The target, a DUF2147 domain-containing protein from Parachlamydiaceae: MKTLLSLFLFLMISINSTYAIDEVQGFWKSVDDETGRIQSIVAIYEYEGKYFGRIIATYGHNGEIADSIESPKTRAAGVQGNPFFSGMDIMWNLKKNGEKYTDGKILDPDHGRVYDAQMWPKNGNLIVRGQIFFFGRNQTWLPVAEHDFPRELKKPDLKELVPVIPKVNRVKSSKK

The starting design, a 65-residue minibinder: MSEKLRNKLEEVLEFRQRAAIELQKAREEYGPDSEEALEMAEIFGEIYIDMLQDLRDEYEAILAQ

This is the structural model for those sequences.
């Protein structure tokens, strides 16, 4: 009887913890929609009532981390100042609108192009949409489970992040 | 032909057709020399070139297998 009651109390506390105001905040694996391969880890965070996404790390073709904020390598030629991919904000100014987050922007760092952005949670995943005129694509990003966060990465405190909105050059794209 | 390569080609062709239609609408509505039509043409041209580069990259990746 006591063991069952203790489990109930523990579950109630855990349930309250999982009902955080904002389920989109966290760490997400961006995924190539053609291959299913993980491309990066993106931190989604809130700042002053709006939502942002920052690249924390990138993956190489071998499935291992290639870049991180602590060990940056690849630069975004389409962005002013040629910043490293890791540490760059690629989503900004999304506003919560019902179940969706809208009215923001997303940067395609490979091509240096900014799209209108939306995102929304679906079945434990995050749907991320970029669109310009009629042209748009959805991506499904996968959650980074707390125990699966790569140990070689420094896990940022989402509450401490301050956005730095990138400025794109007029360059059309970077080579892959 | 791989399914991935065929899907990318179909995407390029569909984009080309839809972009041509939308650009024609903008030229008729705003004028062919309007800022609206010229900006749309530039953006569609940039996207089209990116899609062609992605298609070429996929083809080359298949040849390297």
């Amino acid at each position: 009887m006591k063991t069952l009651l203790s489990l109930f109390l523990f579950l109630m506390i855990s349930i309250n913890s999982t009902y955080a105001i904002d389920e989109v905040q966290g760490f997400w694996k961006s995924v190539d929609d053609e291959t299913g391969r993980i491309q990066s880890i993106v931190a989604i965070y809130e700042y002053e009532g709006k939502y942002f996404g920052r690249i924390i790390a990138t993956y190489g073709h071998n499935g291992e981390i290639a870049d991180s904020i602590e060990s940056p390598k690849t630069r975004a030629a389409g962005v002013q100042g040629n910043p490293f991919f890791s540490g760059m904000d690629i989503m900004w100014n999304l506003k919560k609108n019902g179940e969706k987050y809208t009215d923001g922007k997303i940067l395609d760092p490979d091509h240096g192009r900014v799209y209108d952005a939306q995102m929304w949670p679906k079945n434990g995943n995050l749907i991320v949409r970029g669109q310009i005129f009629f042209f748009g694509r959805n991506q499904t990003w996968l959650p980074v489970a707390e125990h699966d966060f790569p140990r070689e990465l420094k896990k940022p405190d989402l509450k401490e992040l301050v956005p730095v909105i990138p400025k794109v050059n007029r360059v059309k794209s970077s080579k892959k | 032909m791989s399914e991935k390569l065929r899907n990318k080609l179909e995407e390029v062709l569909e984009f080309r057709q839809r972009a041509a239609i939308e650009l024609q609408k903008a030229r008729e509505e705003y004028g062919p020399d309007s800022e609206e039509a010229l900006e749309m043409a530039e953006i569609f041209g940039e996207i089209y070139i990116d899609m062609l580069q992605d298609l070429r990259d996929e083809y080359e990746a298949i040849l390297a297998q």

The site combined a hydrophobic stretch, Ile132 and Phe133 to Phe135, with a polar set comprising Glu34, His111, Arg113, Arg137 and Lys172. The binder met it with two helices. All structures and binding effects described here were computed and would need experimental confirmation. Each mutant was built on, and compared with, the best design up to that point, called the reference.

Calculations indicated that Lys4Leu, Leu13Ile and Ile49Gln together favored complex formation. In helix 1, Lys4 had rested against target Glu34, whereas the branched, nonpolar Leu4 also reached Thr35. Binder positions 13 and 49 made no lasting contact. The broader packing may have helped, although no replacement was tested alone. This mutant became the reference.

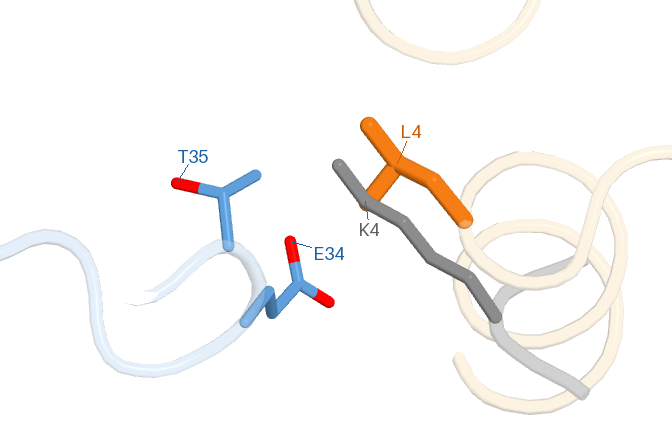
Lys4Leu beside target Glu34 and Thr35, with the old side chain gray, the new one orange and target residues blue. Throughout, dashed lines are the polar contacts of just the one model drawn; some don't hold up in repeat predictions, and the text doesn't count them.

When Leu4Phe, Glu11His and Asp50Gly were introduced, binding was predicted to weaken. Phe4 lay against target Thr35 and Arg37, leaving Glu34. His11 hydrogen-bonded to target Glu34, removing a like-charge pairing but also the salt bridge to Arg137. Gly50 formed a backbone hydrogen bond to target His111 but lost the bridge to Arg170. The missing ion pairs plausibly outweighed the gains, and the reference stood.

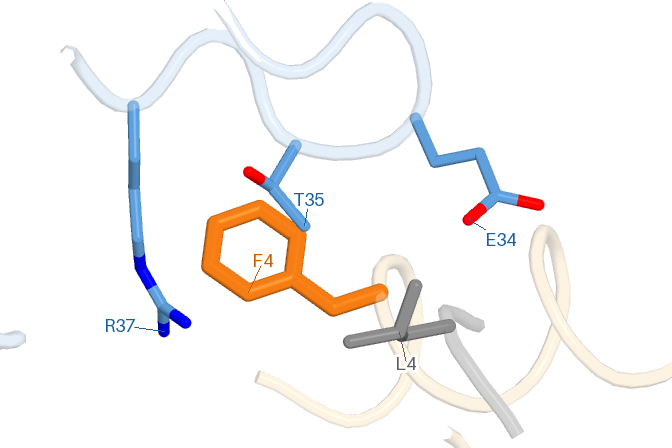
Leu4Phe with target Glu34, Thr35 and Arg37.

The combination of Ala19Thr, Glu46Asp and Ile47Ala was, by prediction, a large setback and was dropped. No reliable bound arrangement emerged. In the reference, Ala19 touched target Phe134, Glu46 paired with Arg113 and Arg170, and Ile47 covered Phe135. Shortening the two helix 2 side chains may have withdrawn both electrostatic and hydrophobic support.

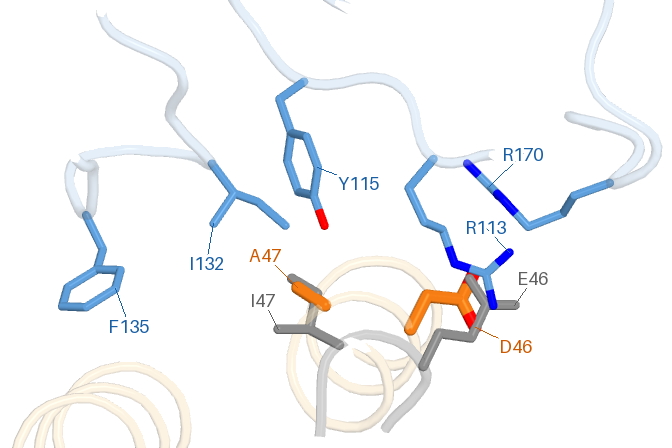
Glu46Asp and Ile47Ala with target Arg113, Tyr115, Ile132, Phe135 and Arg170.

Benchmarked against the reference, the Ala19Ser mutant ranked higher for predicted binding and replaced it. Serine added a hydroxyl while staying small, and it sat against target Phe134 as alanine had. Binder Glu42 stopped packing against target Lys172. These contacts did not explain the gain.

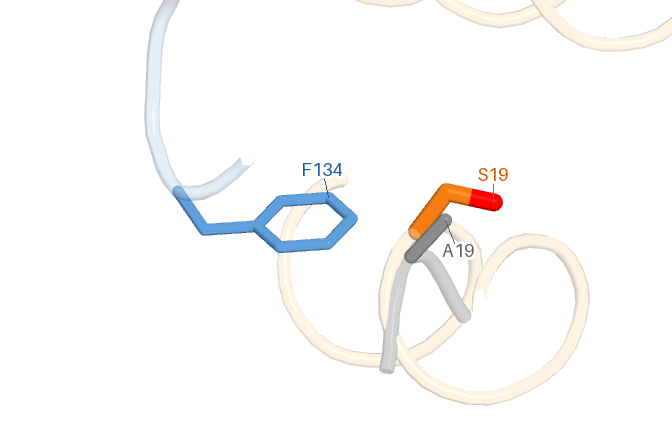
Ala19Ser beside target Phe134.

Against the target, Phe44Leu made for an essentially unchanged binder in the calculations and was not retained at this step. Both side chains reached from helix 2 to target Phe133 and Phe134, suggesting that an aliphatic group could serve there as well as a ring.

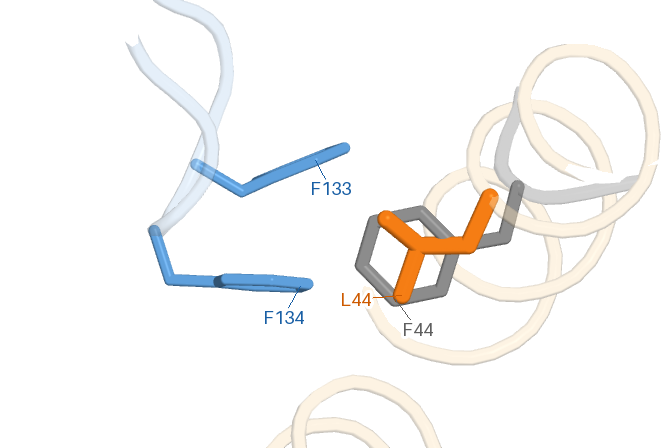
Phe44Leu with target Phe133 and Phe134.

With Arg16Phe, Ile43Thr and Ile47Val, modelled engagement faded sharply, and the mutant was discarded. Its placement on the target was uncertain. Binder Arg16 had made no stable contact, but Ile43 had nestled against target Ile132, Phe133 and Val171, and Ile47 against Arg113 and Phe135. A polar threonine and a shorter valine may have covered this surface poorly.

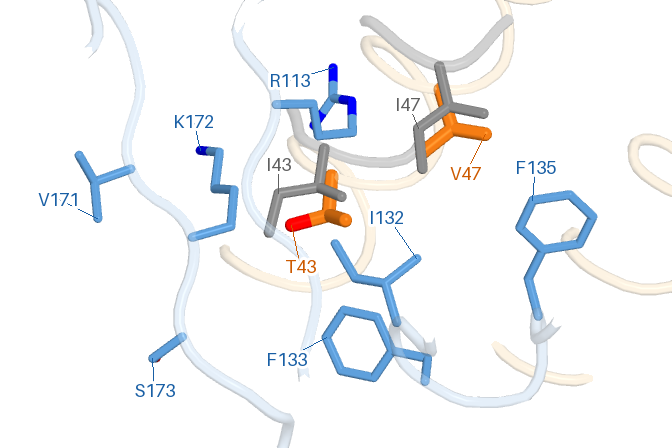
Ile43Thr and Ile47Val with target Arg113, Ile132, Phe133, Phe135 and Val171 to Ser173.

Calculations indicated that Tyr30Lys strongly disfavored complex formation, so the tyrosine stayed. The mutant had no well-defined binding mode, although Tyr30, in helix 1, had lacked any persistent target partner. The interface offered no explanation; the ring perhaps supported the binder's own fold.

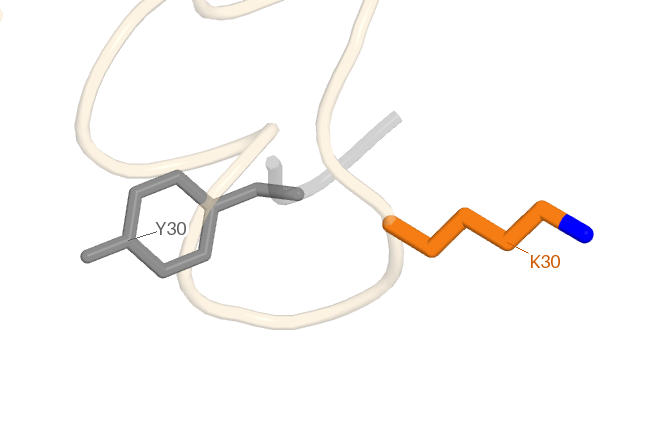
Tyr30Lys, superimposed on the reference's pose, with no target residue near enough to draw.

On introduction of Lys8His, Glu11Tyr and Asp54Tyr, binding was expected to weaken greatly. His8 hydrogen-bonded to the backbone of target Glu34, in place of a salt bridge to that residue. Tyr11 merely grazed target Glu34, Phe135 and Arg137, forfeiting the ion pair with Arg137. Position 54 exchanged its hydrogen bond to target His111 for packing against Glu34 and Thr35, which binder Leu4 no longer touched. Lost charge pairing was again a plausible cause, and the reference was kept.

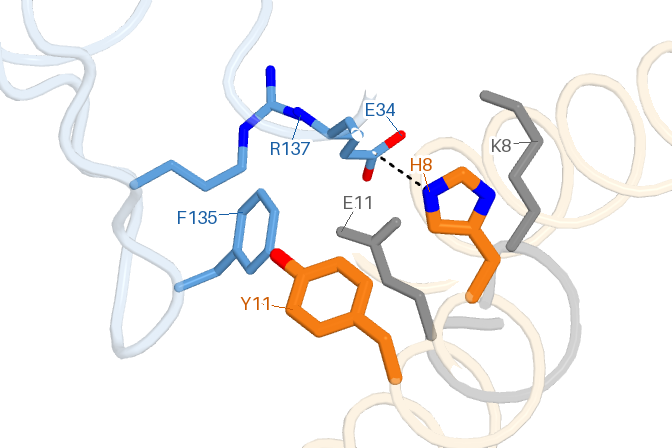
Glu11Tyr and Lys8His with target Glu34, Phe135 and Arg137.

Met40Ala was likely a severe setback, according to the predictions, and was rejected. The methionine had extended from helix 2 onto target Phe133, and without it no dependable complex was obtained. A methyl group was presumably too short to cover the ring.

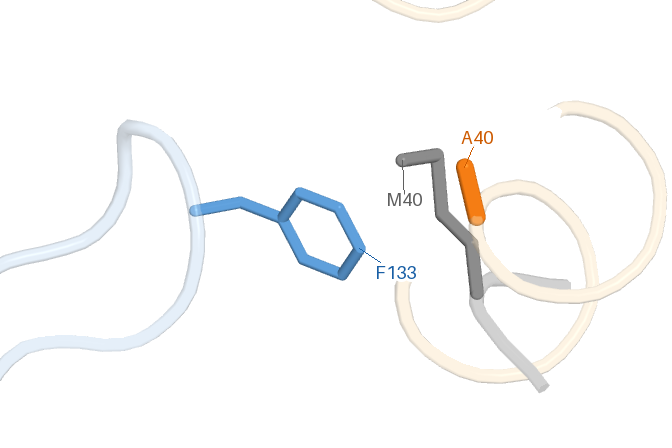
Met40Ala beside target Phe133.

Compared with the reference, Glu22Lys ranked far lower for predicted binding and was set aside. Glu22, in helix 1, had leaned on target Phe134, while the mutant could not be placed with confidence. No salt bridge to the target was at stake, but a positive charge may have suited this largely basic site poorly.

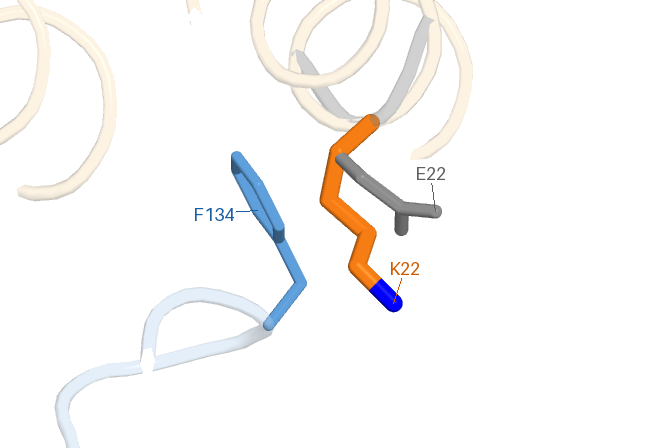
Glu22Lys, superimposed on the reference's pose, beside target Phe134.

Phe44Leu, Leu55Ile and Asp57Lys together made for a better predicted binder, which became the reference. Leu44 still met target Phe133 and Phe134, and contact with target Arg113 passed from binder Ile47 to Ile43. Because Phe44Leu alone had been neutral, the gain probably required one or both of the other replacements, though neither steadily touched the target.

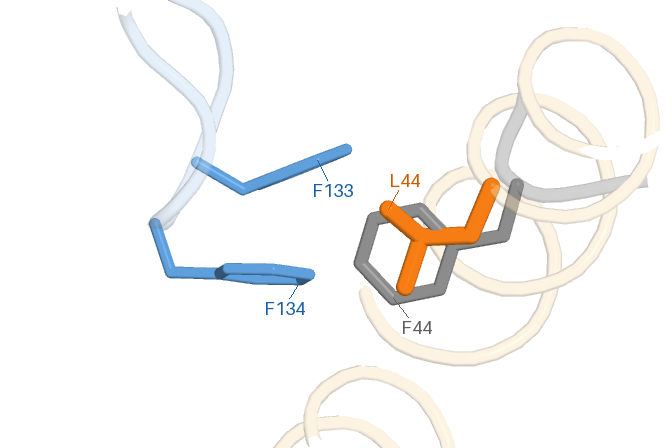
Phe44Leu in the triple mutant, with target Phe133 and Phe134.

With Val12Ala, Gln17Glu, Glu28Ala and Glu39Asp, computed engagement intensified, and all four were carried forward. The three helix 1 positions had no regular target partners. In helix 2, Glu39 had only brushed target Lys172, whereas the shorter Asp39 packed against it and formed a salt bridge; binder Ile43 also reached that lysine. This was a reasonable source of the gain, though it was not isolated.

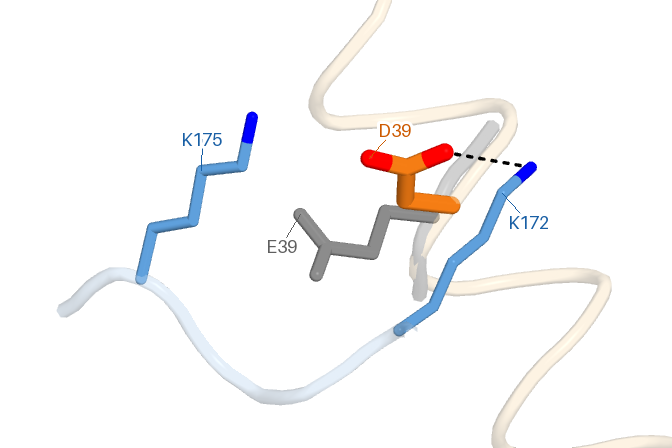
Glu39Asp with target Lys172 and Lys175.

Calculations indicated that Arg18His, Glu22Asp, Glu42Leu and Asp54Glu strongly disfavored the complex, and none was adopted. His18 stayed on target Phe134, but Asp22 scarcely reached it. Leu42 lost the salt bridge to target Lys172, and Glu54 left target His111 to lie near the like-charged Glu34. Binder Glu35 also lost its pairing with target Lys175. A new bridge from binder Asp50 to target Arg113 apparently could not compensate.

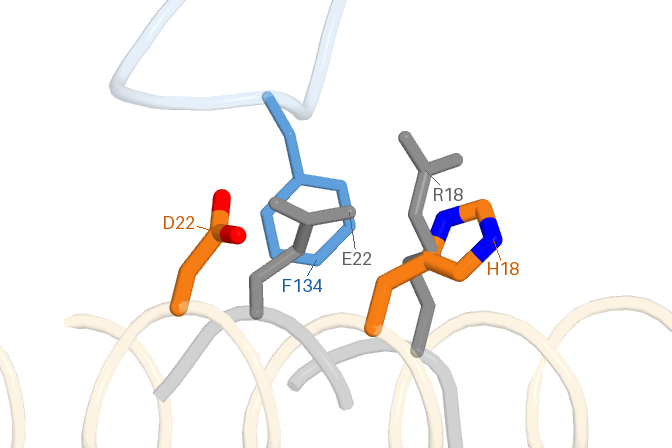
Arg18His and Glu22Asp beside target Phe134.

When Glu35Asp, Ile43Val, Ile47Val and Asp50Asn were introduced, binding was predicted to weaken, leaving the reference in place. Asp35 and the neutral Asn50 lost salt bridges to target Lys175 and Arg170, respectively, and binder Asp39 parted from Lys172. The valines kept their hydrophobic partners, but Val43 lost target Lys172 and Ser173, and Val47 lost Arg113. The cost thus seemed to arise at the site's polar residues.

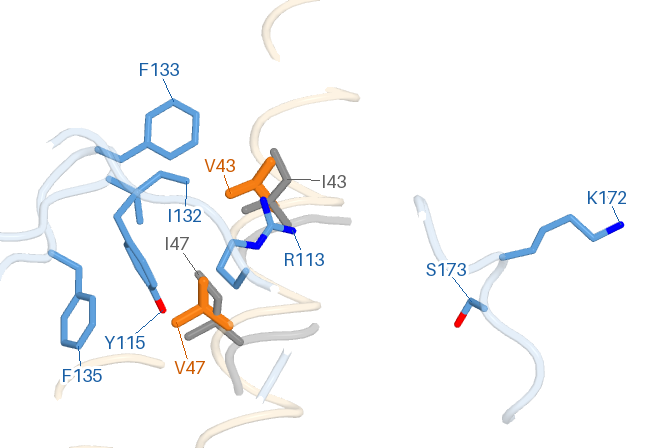
Ile43Val and Ile47Val with target Arg113, Tyr115, Ile132, Phe133, Phe135, Lys172 and Ser173.

Glu22Arg was predicted to be a large setback and was not kept. Arginine still lay against target Phe134, but binder Lys8 stopped packing against target Glu34, Glu35 lost its bridge to Lys175, and Ile43 left Ser173. Together with Glu22Lys, this suggested that positive charge at position 22 was unfavorable even when local packing survived.

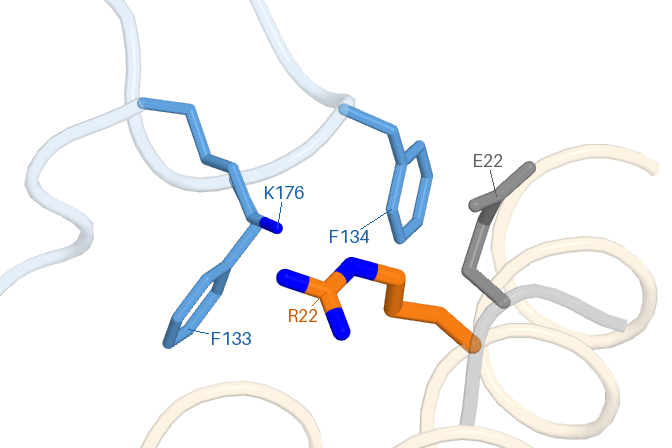
Glu22Arg with target Phe133, Phe134 and Lys176.

The best design combined Lys4Leu, Val12Ala, Leu13Ile, Gln17Glu, Ala19Ser, Glu28Ala, Glu39Asp, Phe44Leu, Ile49Gln, Leu55Ile and Asp57Lys. It ranked far above the start for predicted binding, with a confidently modelled interface.

Its sequence: MSELLRNKLEEAIEFRERSAIELQKARAEYGPDSEEALDMAEILGEIYQDMLQDIRKEYEAILAQ

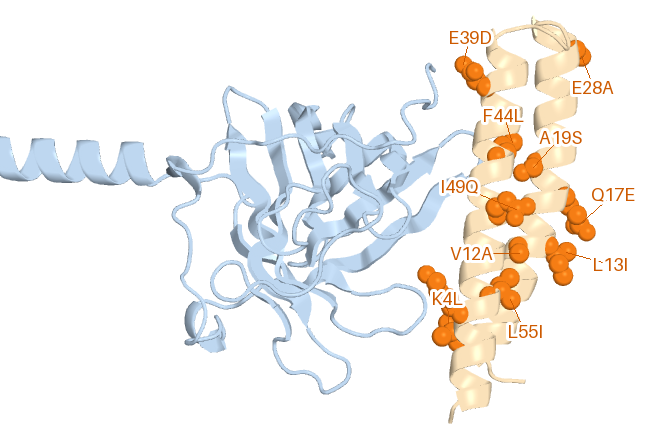
The final complex, with the target pale blue, the binder pale orange and side chains differing from the start as orange spheres.

Overall, the predictions favored hydrophobic cover for target Ile132 to Phe135, supplied by binder Phe15, Met40, Ile43, Ile47, Met51 and either leucine or phenylalanine at 44. Binder Arg18, Glu22 and a small residue at 19, preferably serine, bordered target Phe134, while Leu4 met Glu34 and Thr35. Around this packing they favored complementary charge: binder acids at 11, 35, 39, 42, 46 and 50 facing the target's arginines and lysines, Lys8 paired with Glu34, and Asp54 hydrogen-bonded to His111. Single replacements argued against a positive residue at 22, alanine at 40 and lysine at 30. Combined replacements argued, less specifically, against trimming the interface isoleucines or giving up salt bridges.